Researcher: The target is a DUF3795 domain-containing protein from Bacillota: MKFSEELIAPCGMNCGVCIAYLREKNKCCGCLSLGTNKQAHCNKCSIKFCDEHNRSEFTYCYECHKFPCSRIRKLEKRYVENYHVSLIENSTSISKYGFSEFIMNESEKWKCKNCGEVLCIHRNICLNCKEETNI

The starting nanobody, numbered sequentially along its chain, is: EVQLQESGGGLVQAGGSLRLSCAASGRTSSIYPMGWFRQAPGKEREFVAEIRVDSGTTYYADSVKGRFTISRDNAKNTVYLQMNSLKPEDTAVYYCAAGGRRRGGLKYWGQGTQVTVSS

Modelled complex:
């Protein structure tokens, strides 16, 4: 099981644990891919396609002088409330410690304790072995 | 910035093969994915395949899986699209594409190379 820098979205989401990436049909290839097999809202994402990203040389929102902006804070609230994950903490960890350390920690965090497969942020069970998760 | 130049297109009979090449030049260190799109007359440009710079991971449109293979030579900043078992519906102008990690209008495009598959 591997995550890579390419799977980390500008907003701090690890696309490697997204249901759209993990599902068997119509798989999303990650937020940064050229392809269009993304969820409809991802193809029109107001964060990835904001004016700052269009004008800048940065890829990730933590590199933006406005970080964490209102769009990021709105998404953060939804993810903390619905999935108990902080995208701002992800971004801060990457900014402070780099992608290699972040990806190593993510690989352990999202590993199913029962079967070792990758867990999904959008579900309360392992997609492979069906054991309940507590992330 | 980045310039992309395709080559290798042409006329081929159904069931045949072609290999497309795309050479990248300029500021190539900022390129993250490289890939191919195609556009048949009167249709929208559609995704074909991509390869990731750091992982080498490949992705394919469902319509070409098992027939097309994308590969990369990092030393030459070149990607290849090996197209096997070609069908008339593969007829299109094939465009090389490269992305920085930026969105929307940040993609770089080649001029296109024609692939024509006759029955």
């Amino acid at each position: 099981m591997k995550f890579s820098e390419e799977l980390i979205a500008p907003c701090g989401m690890n696309c490697g644990v997204c249901i759209a990436y993990l599902r068997e049909k119509n798989k999303c290839c990650g937020c940064l891919s050229l392809g269009t097999n993304k969820q409809a809202h991802c193809n029109k994402c107001s964060i990835k396609f904001c004016d700052e990203h269009n004008r800048s040389e940065f890829t990730y929102c933590y590199e933006c002088h406005k970080f964490p902006c209102s769009r990021i804070r709105k998404l953060e609230k939804r993810y903390v409330e619905n999935y108990h994950v902080s995208l701002i903490e992800n971004s801060t960890s990457i900014s402070k410690y780099g992608f290699s350390e972040f990806i190593m920690n993510e690989s352990e965090k999202w590993k199913c304790k029962n079967c070792g497969e990758v867990l999904c942020i959008h579900r309360n069970i392992c997609l492979n072995c069906k054991e309940e998760t507590n992330i | 910035e980045v310039q992309l130049q395709e080559s290798g297109g042409g006329l081929v009979q159904a069931g045949g093969s072609l290999r497309l090449s795309c050479a990248a030049s300029g500021r190539t260190s900022s390129i993250y994915p490289m890939g191919w799109f195609r556009q048949a007359p009167g249709k929208e440009r559609e995704f074909v395949a991509e390869i990731r710079v750091d992982s080498g991971t490949t992705y394919y449109a469902d319509s070409v899986k098992g027939r097309f293979t994308i590969s990369r030579d990092n030393a030459k900043n070149t990607v290849y699209l090996q197209m096997n078992s070609l069908k008339p519906e593969d007829t299109a102008v094939y465009y090389c594409a490269a992305g920085g990690r930026r969105r929307g209008g940040l993609k770089y495009w080649g001029q296109g190379t024609q692939v024509t598959v006759s029955s």

Modeller: All structures and outcomes here are computed predictions, with no experimental check.

Researcher: How do the predictions tag the binder candidate E50W+R101N against the start: better, worse or tie?

Modeller: Worse, by far. Binder E50 lies against target S33 and L34 and hydrogen-bonds to the L34 backbone, while binder R101 only grazes target E5 and T59. The candidate has no reliable placement, so its contacts are unknown. Tryptophan may be too bulky to replace that glutamate, though either swap could be responsible.

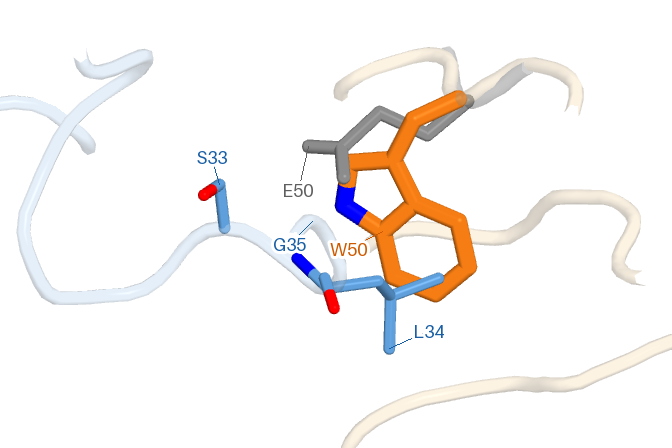
Binder swap E50W is shown by target S33, L34 and G35, with the old side chain gray, the new one orange and target residues blue. Each close-up shows one of several predicted models, with close polar atoms joined by dashes; the text follows the consensus of the predictions, so the two can differ.

Researcher: If M34Y+E50L were adopted, would it be worth keeping for binding?

Modeller: No, predicted binding declines sharply. Binder M34 brushes target L34 in the incumbent, and the candidate finds no dependable pose. Leucine cannot make the hydrogen bond of binder E50, and tyrosine may crowd the nanobody's interior.

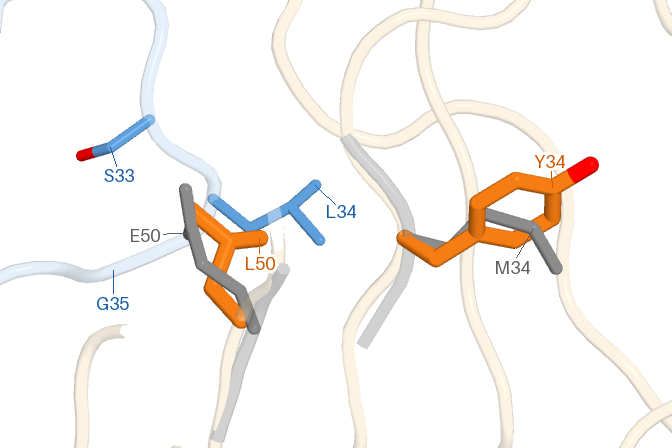
Binder swaps M34Y+E50L appear beside target S33, L34 and G35.

Researcher: Would G104V be a gain or a loss for binding?

Modeller: A large predicted gain, making this the incumbent. Glycine at this CDR3 position only skims target F49, whereas valine nestles against target L32, K48, H53 and T59. Its branched, nonpolar side chain probably fills a hollow that glycine leaves empty. Elsewhere, binder E50 adds a hydrogen bond to target S33, binder R102 a salt bridge to target E63, and binder R103 contact with target N54.

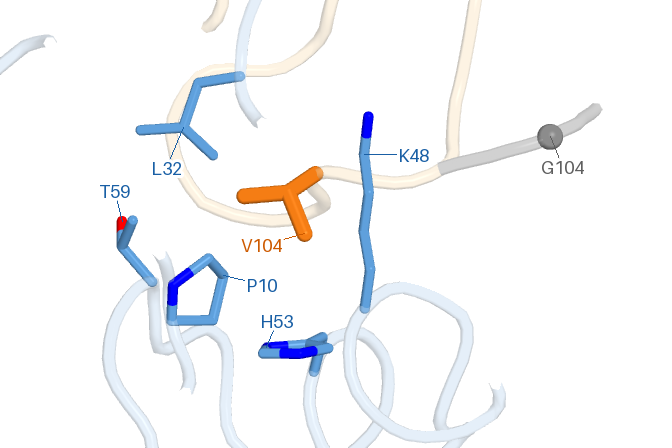
Binder swap G104V is shown among target P10, L32, K48, H53 and T59.

Researcher: Does S55G weaken or strengthen the association?

Modeller: It weakens it in the model. Binder S55 in CDR2 hydrogen-bonds to target E6, and glycine, lacking the hydroxyl, makes no lasting contact. Binder D54 also ends up near that glutamate, pairing negative charges, and the bond from binder E50 to target S33 disappears. The serine seems a useful partner for this acidic spot, and it stays.

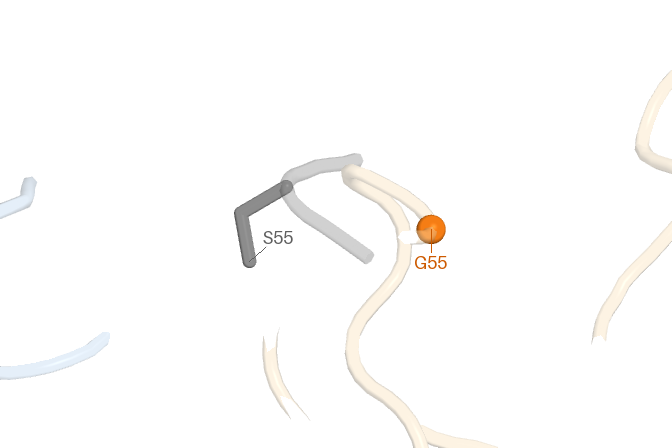
Binder swap S55G is shown with no target residue near enough to draw.

Researcher: Is E50L+A98L predicted to be better, worse or a tie?

Modeller: Much worse. No trustworthy pose emerges. Leucine cannot reproduce the hydrogen bonds from binder E50 to target S33 and L34. Binder A98 sits at the fringe of target L34, where a larger residue may not fit, but the two effects cannot be separated.

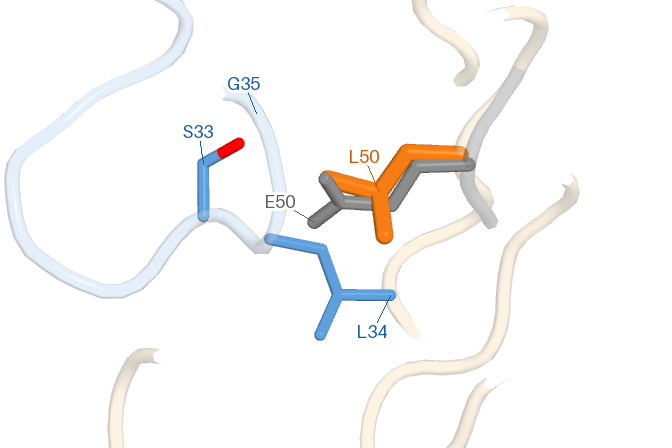
Binder swap E50L appears with target S33, L34 and G35.

Researcher: Would Y32I+G35E be worth keeping?

Modeller: No, modelled binding falls steeply. In the incumbent's CDR1, Y32 rests on target E6 and binder G35 lightly meets target L34. The candidate cannot be placed with confidence. Replacing glycine with glutamate may push bulk and charge into a tight space beside that leucine.

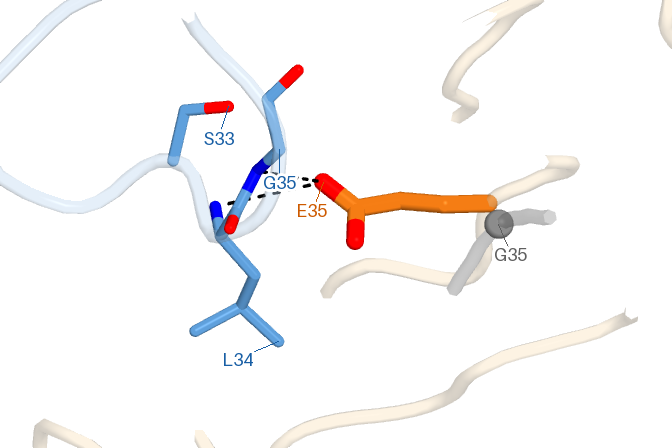
Binder swap G35E is shown near target S33, L34 and G35.

Researcher: Is R102Q+G105P a gain or a loss?

Modeller: A heavy predicted loss. Binder R102 lies along target E57 and F58 and pairs with target E63, while binder G105 grazes target F49. Glutamine gives up the charge and proline restricts the backbone, perhaps distorting CDR3. Without a reliable pose, that remains an inference.

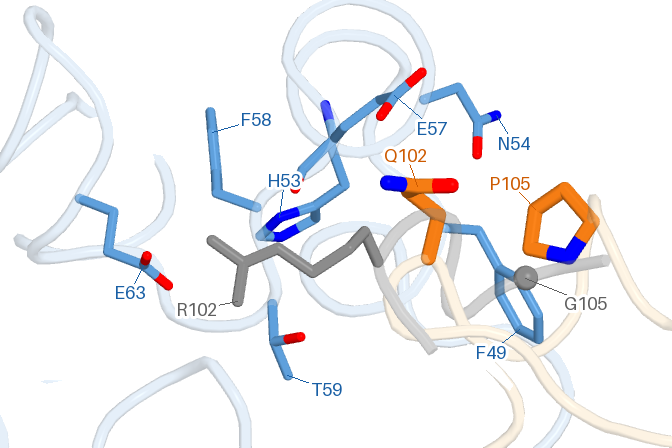
Binder swaps R102Q+G105P appear with target F49, E57, F58 and E63.

Researcher: Does Y32I+L106I weaken or strengthen binding?

Modeller: It is predicted to weaken it. Binder I32 loses the tyrosine's contact with target E6, and binder position 106 goes from no stable contact to just brushing target L34. Binder T57 picks up target E6, but hydrogen bonds from binder E50 to target S33 and binder R52 to the target C29 backbone vanish. Isoleucine may lack the aromatic ring's reach, though neither swap is isolated.

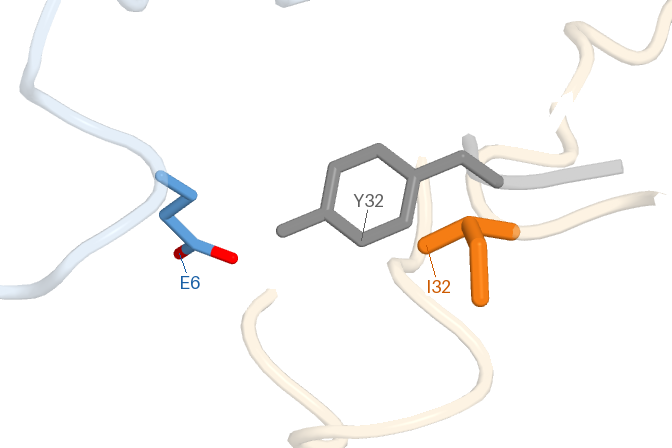
Binder swap Y32I is shown beside target E6.

Researcher: Which tag suits E50Q+G105A: better, worse or tie?

Modeller: Far worse, as computed. There is no credible pose to inspect. Glutamine is about the size of binder E50 but replaces its carboxylate with an amide, which might upset the hydrogen bonds to target S33 and L34. Alanine's added methyl near target F49 could also contribute.

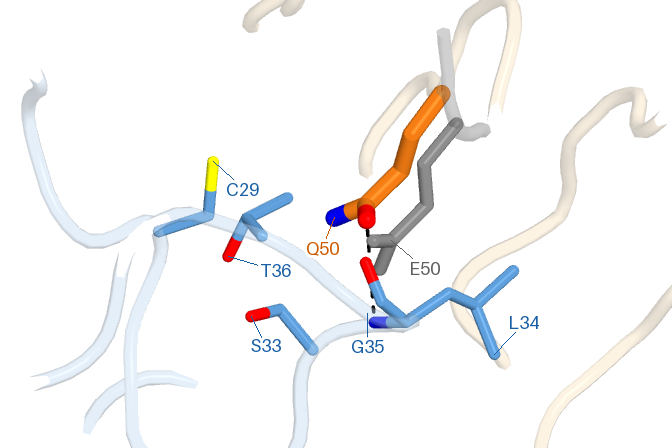
Binder swap E50Q appears among target C29, S33, L34, G35 and T36.

Researcher: If the binder took G35R+R101F, would that be worth keeping?

Modeller: No, expected binding drops greatly, and the placement becomes uncertain. Binder G35 borders target L34, and binder R101 has a backbone hydrogen bond with target T59. Arginine, like glutamate earlier, may be too large for binder position 35, while phenylalanine might shift CDR3.

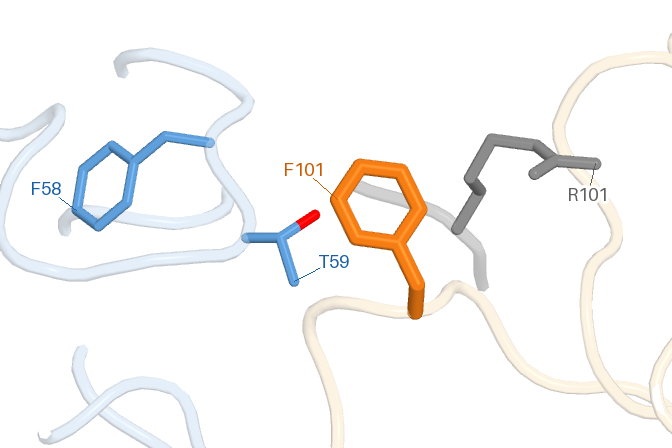
Binder swap R101F is shown with target F58 and T59.

Researcher: Would P33R+V104T bring a gain or a loss?

Modeller: A large loss in the prediction, with no settled pose. Both swaps make nonpolar contacts more polar: binder P33 sits against target L34, and binder V104 against target L32, K48, H53 and T59. Threonine keeps valine's shape but brings a hydroxyl that needs a partner, and arginine adds length and charge. Either could spoil the fit.

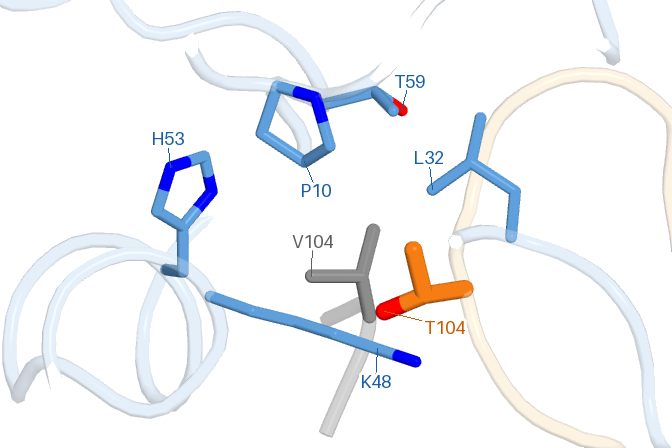
Binder swap V104T appears among target P10, L32, K48, H53 and T59.

Researcher: Does A98S alone weaken or strengthen the association?

Modeller: It weakens the modelled association severely. Alanine and serine both just skim target L34, so the direct contact does not explain it. Binder L106 gains packing on that leucine, but binder Y32 leaves target E6, and hydrogen bonds from binder E50 to target S33 and binder D62 to the target N26 backbone are lost. A hydroxyl at the base of CDR3 may alter how the nanobody sits.

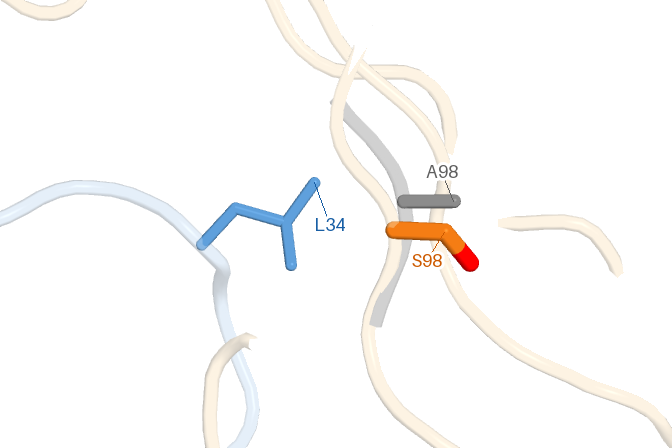
Binder swap A98S is shown next to target L34.

Researcher: Better, worse or tie for G99L+R102Q?

Modeller: A predicted tie, so the incumbent stays. Binder G99 hardly reaches target L34, whereas leucine packs against target L32 and S33. Binder Q102 still lies on target E57 and F58 but forfeits the salt bridge to E63. New packing may offset lost polar contacts. Since R102Q is tolerated here, proline becomes the likelier culprit in R102Q+G105P.

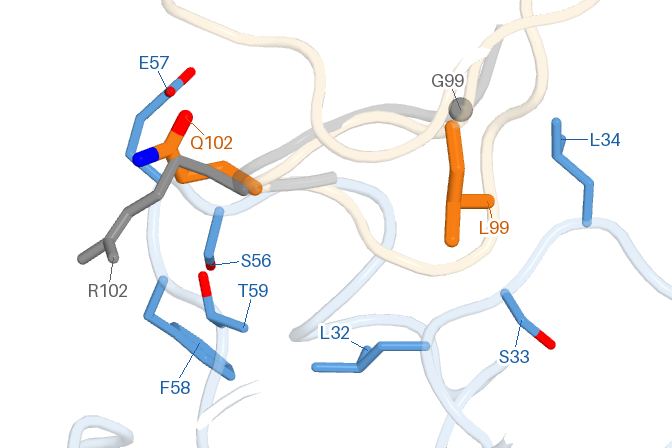
Binder swaps G99L+R102Q appear with target L32, S33, L34, E57 and F58.

Researcher: Would R101K+L106Y be worth adopting?

Modeller: No, computed binding is much poorer, and no convincing pose forms. In the incumbent, R101 has its backbone hydrogen bond with target T59 and binder L106 has no persistent target contact. Lysine keeps the positive charge, so these contacts offer little explanation.

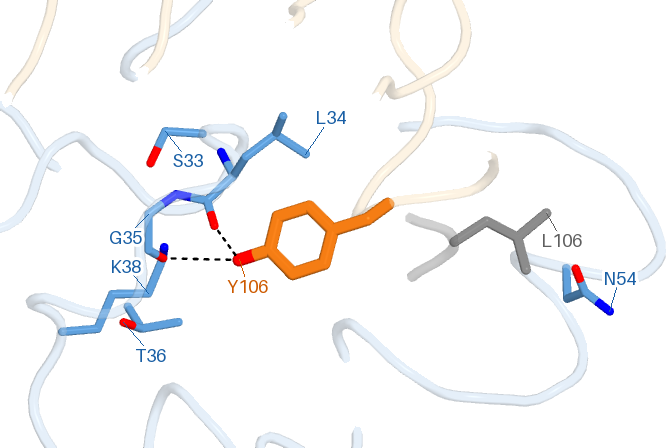
Binder swap L106Y is shown with target S33, L34, G35, T36, K38 and N54.

Researcher: Would R52F+K107I be a gain or a loss?

Modeller: A predicted gain, and both swaps join G104V in the incumbent. Binder R52 has a salt bridge to target E6 and a hydrogen bond to the target C29 backbone; phenylalanine trades those for packing across target E6, L32 and S33. Binder I107 stays against target L34 without lysine's hydrogen bond to its backbone. Binder F47 also meets that leucine, and binder T57 and Y59 gain hydrogen bonds to target E6 and Y21, respectively. This leucine-bearing loop appears to suit nonpolar partners, though the credit belongs to the pair.

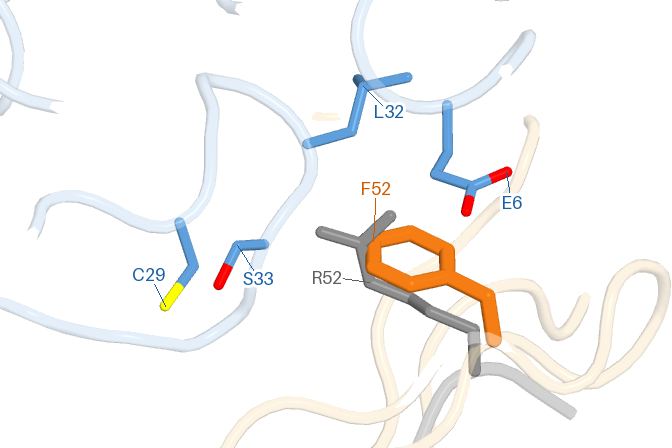
Binder swap R52F appears among target E6, C29, L32 and S33.

Researcher: Does R27G+G105S weaken or strengthen the association?

Modeller: It strengthens it in the model, and both swaps carry forward. Binder position 27 in CDR1 has no sustained target contact either way. Binder G105 only grazes target K48 and F49, while serine rests against the F49 ring. That added contact is a plausible cause, but an indirect effect of R27G cannot be excluded.

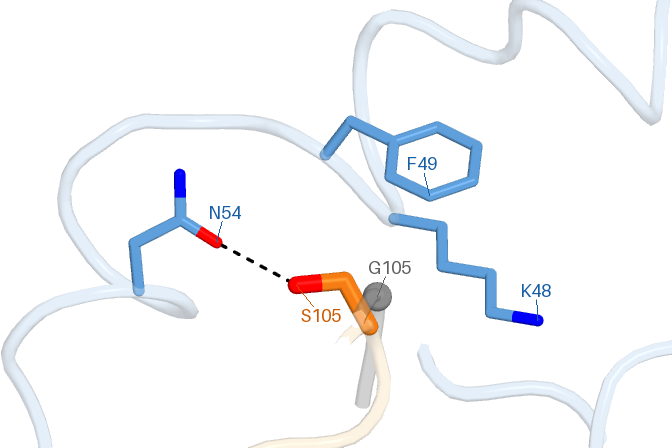
Binder swap G105S is shown near target K48, F49 and N54.

Researcher: How is R102L+S105N tagged: better, worse or tie?

Modeller: A tie in predicted binding, leaving the incumbent unchanged. Binder L102 keeps contact with target E57 and forms a backbone-to-backbone hydrogen bond with target F58, but loses the salt bridge to E63. Binder N105 retains target F49 and adds packing and a hydrogen bond at target K48, through that residue's backbone. Binder Y32 and E50 lose some packing, so gains and losses may cancel.

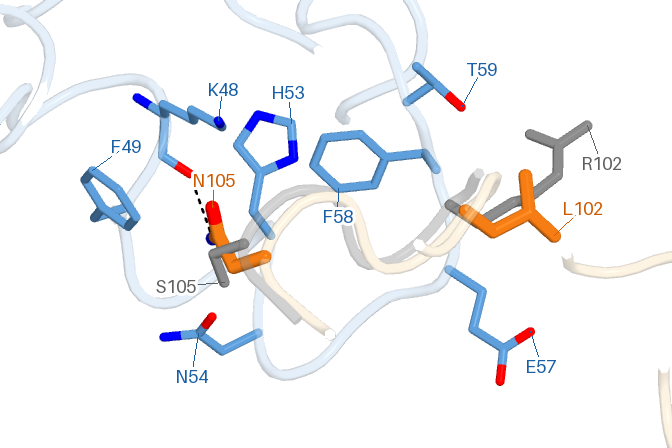
Binder swaps R102L+S105N appear with target K48, F49, E57 and F58.

Researcher: If D54K+R103N were adopted, would it be worth keeping?

Modeller: No, predicted binding declines. Binder D54 has no regular partner, and lysine there gains a salt bridge to target E5. Binder position 103 skims target H53, N54, E57 and F58 with either side chain. However, neighbouring binder R102 loses its packing on target F58 and its salt bridge to E63, which may outweigh the new charge pair.

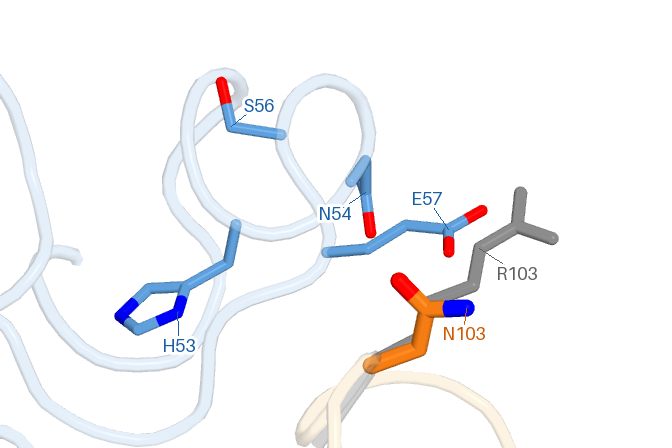
Binder swap R103N is shown by target H53, N54, S56 and E57.

Researcher: Which design is best overall?

Modeller: The one carrying R27G+R52F+G104V+G105S+K107I, which has a confidently modelled interface and is predicted to bind far better than the start: EVQLQESGGGLVQAGGSLRLSCAASGGTSSIYPMGWFRQAPGKEREFVAEIFVDSGTTYYADSVKGRFTISRDNAKNTVYLQMNSLKPEDTAVYYCAAGGRRRVSLIYWGQGTQVTVSS

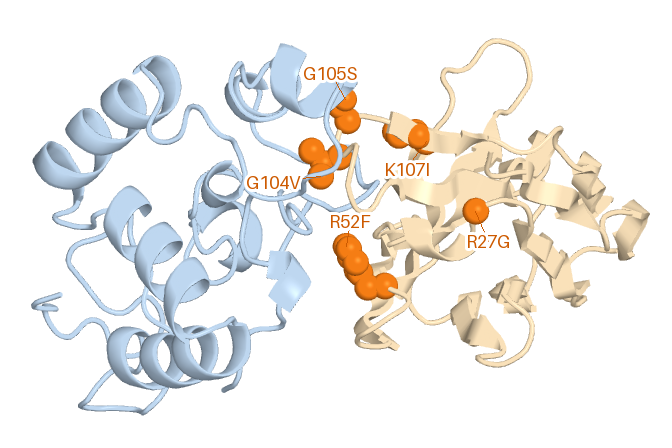
The final complex shows the target in pale blue and the binder in pale orange, with side chains that differ from the start as orange spheres.

Researcher: What does this target want from a binder?

Modeller: The predictions favor nonpolar packing around the target loop from L32 to G35. Binder P33, F37, F47 and I107 surround target L34, and aromatic Y32 and F52 of the binder cover target E6 and L32. The clearest single gain is valine at binder 104, against target L32, H53 and T59, and a small serine beside it reaches target F49.

They also favor well-placed polar partners: binder E50 for target S33 and the L34 backbone, the hydroxyls of binder S55 and T57 for target E6, and binder Y59 for target Y21. Binder R101 holds target T59 through a backbone hydrogen bond. Binder R102 pairs with target E63, although candidates without that bridge can tie when other contacts appear.

They argue most directly against serine at binder 98 and glycine at 55. From paired swaps, and so less certainly, they discourage replacing binder E50 or R101, putting large charged residues at 33 or 35, and placing proline at 105. An extra salt bridge does not guarantee better predicted binding when established contacts slip.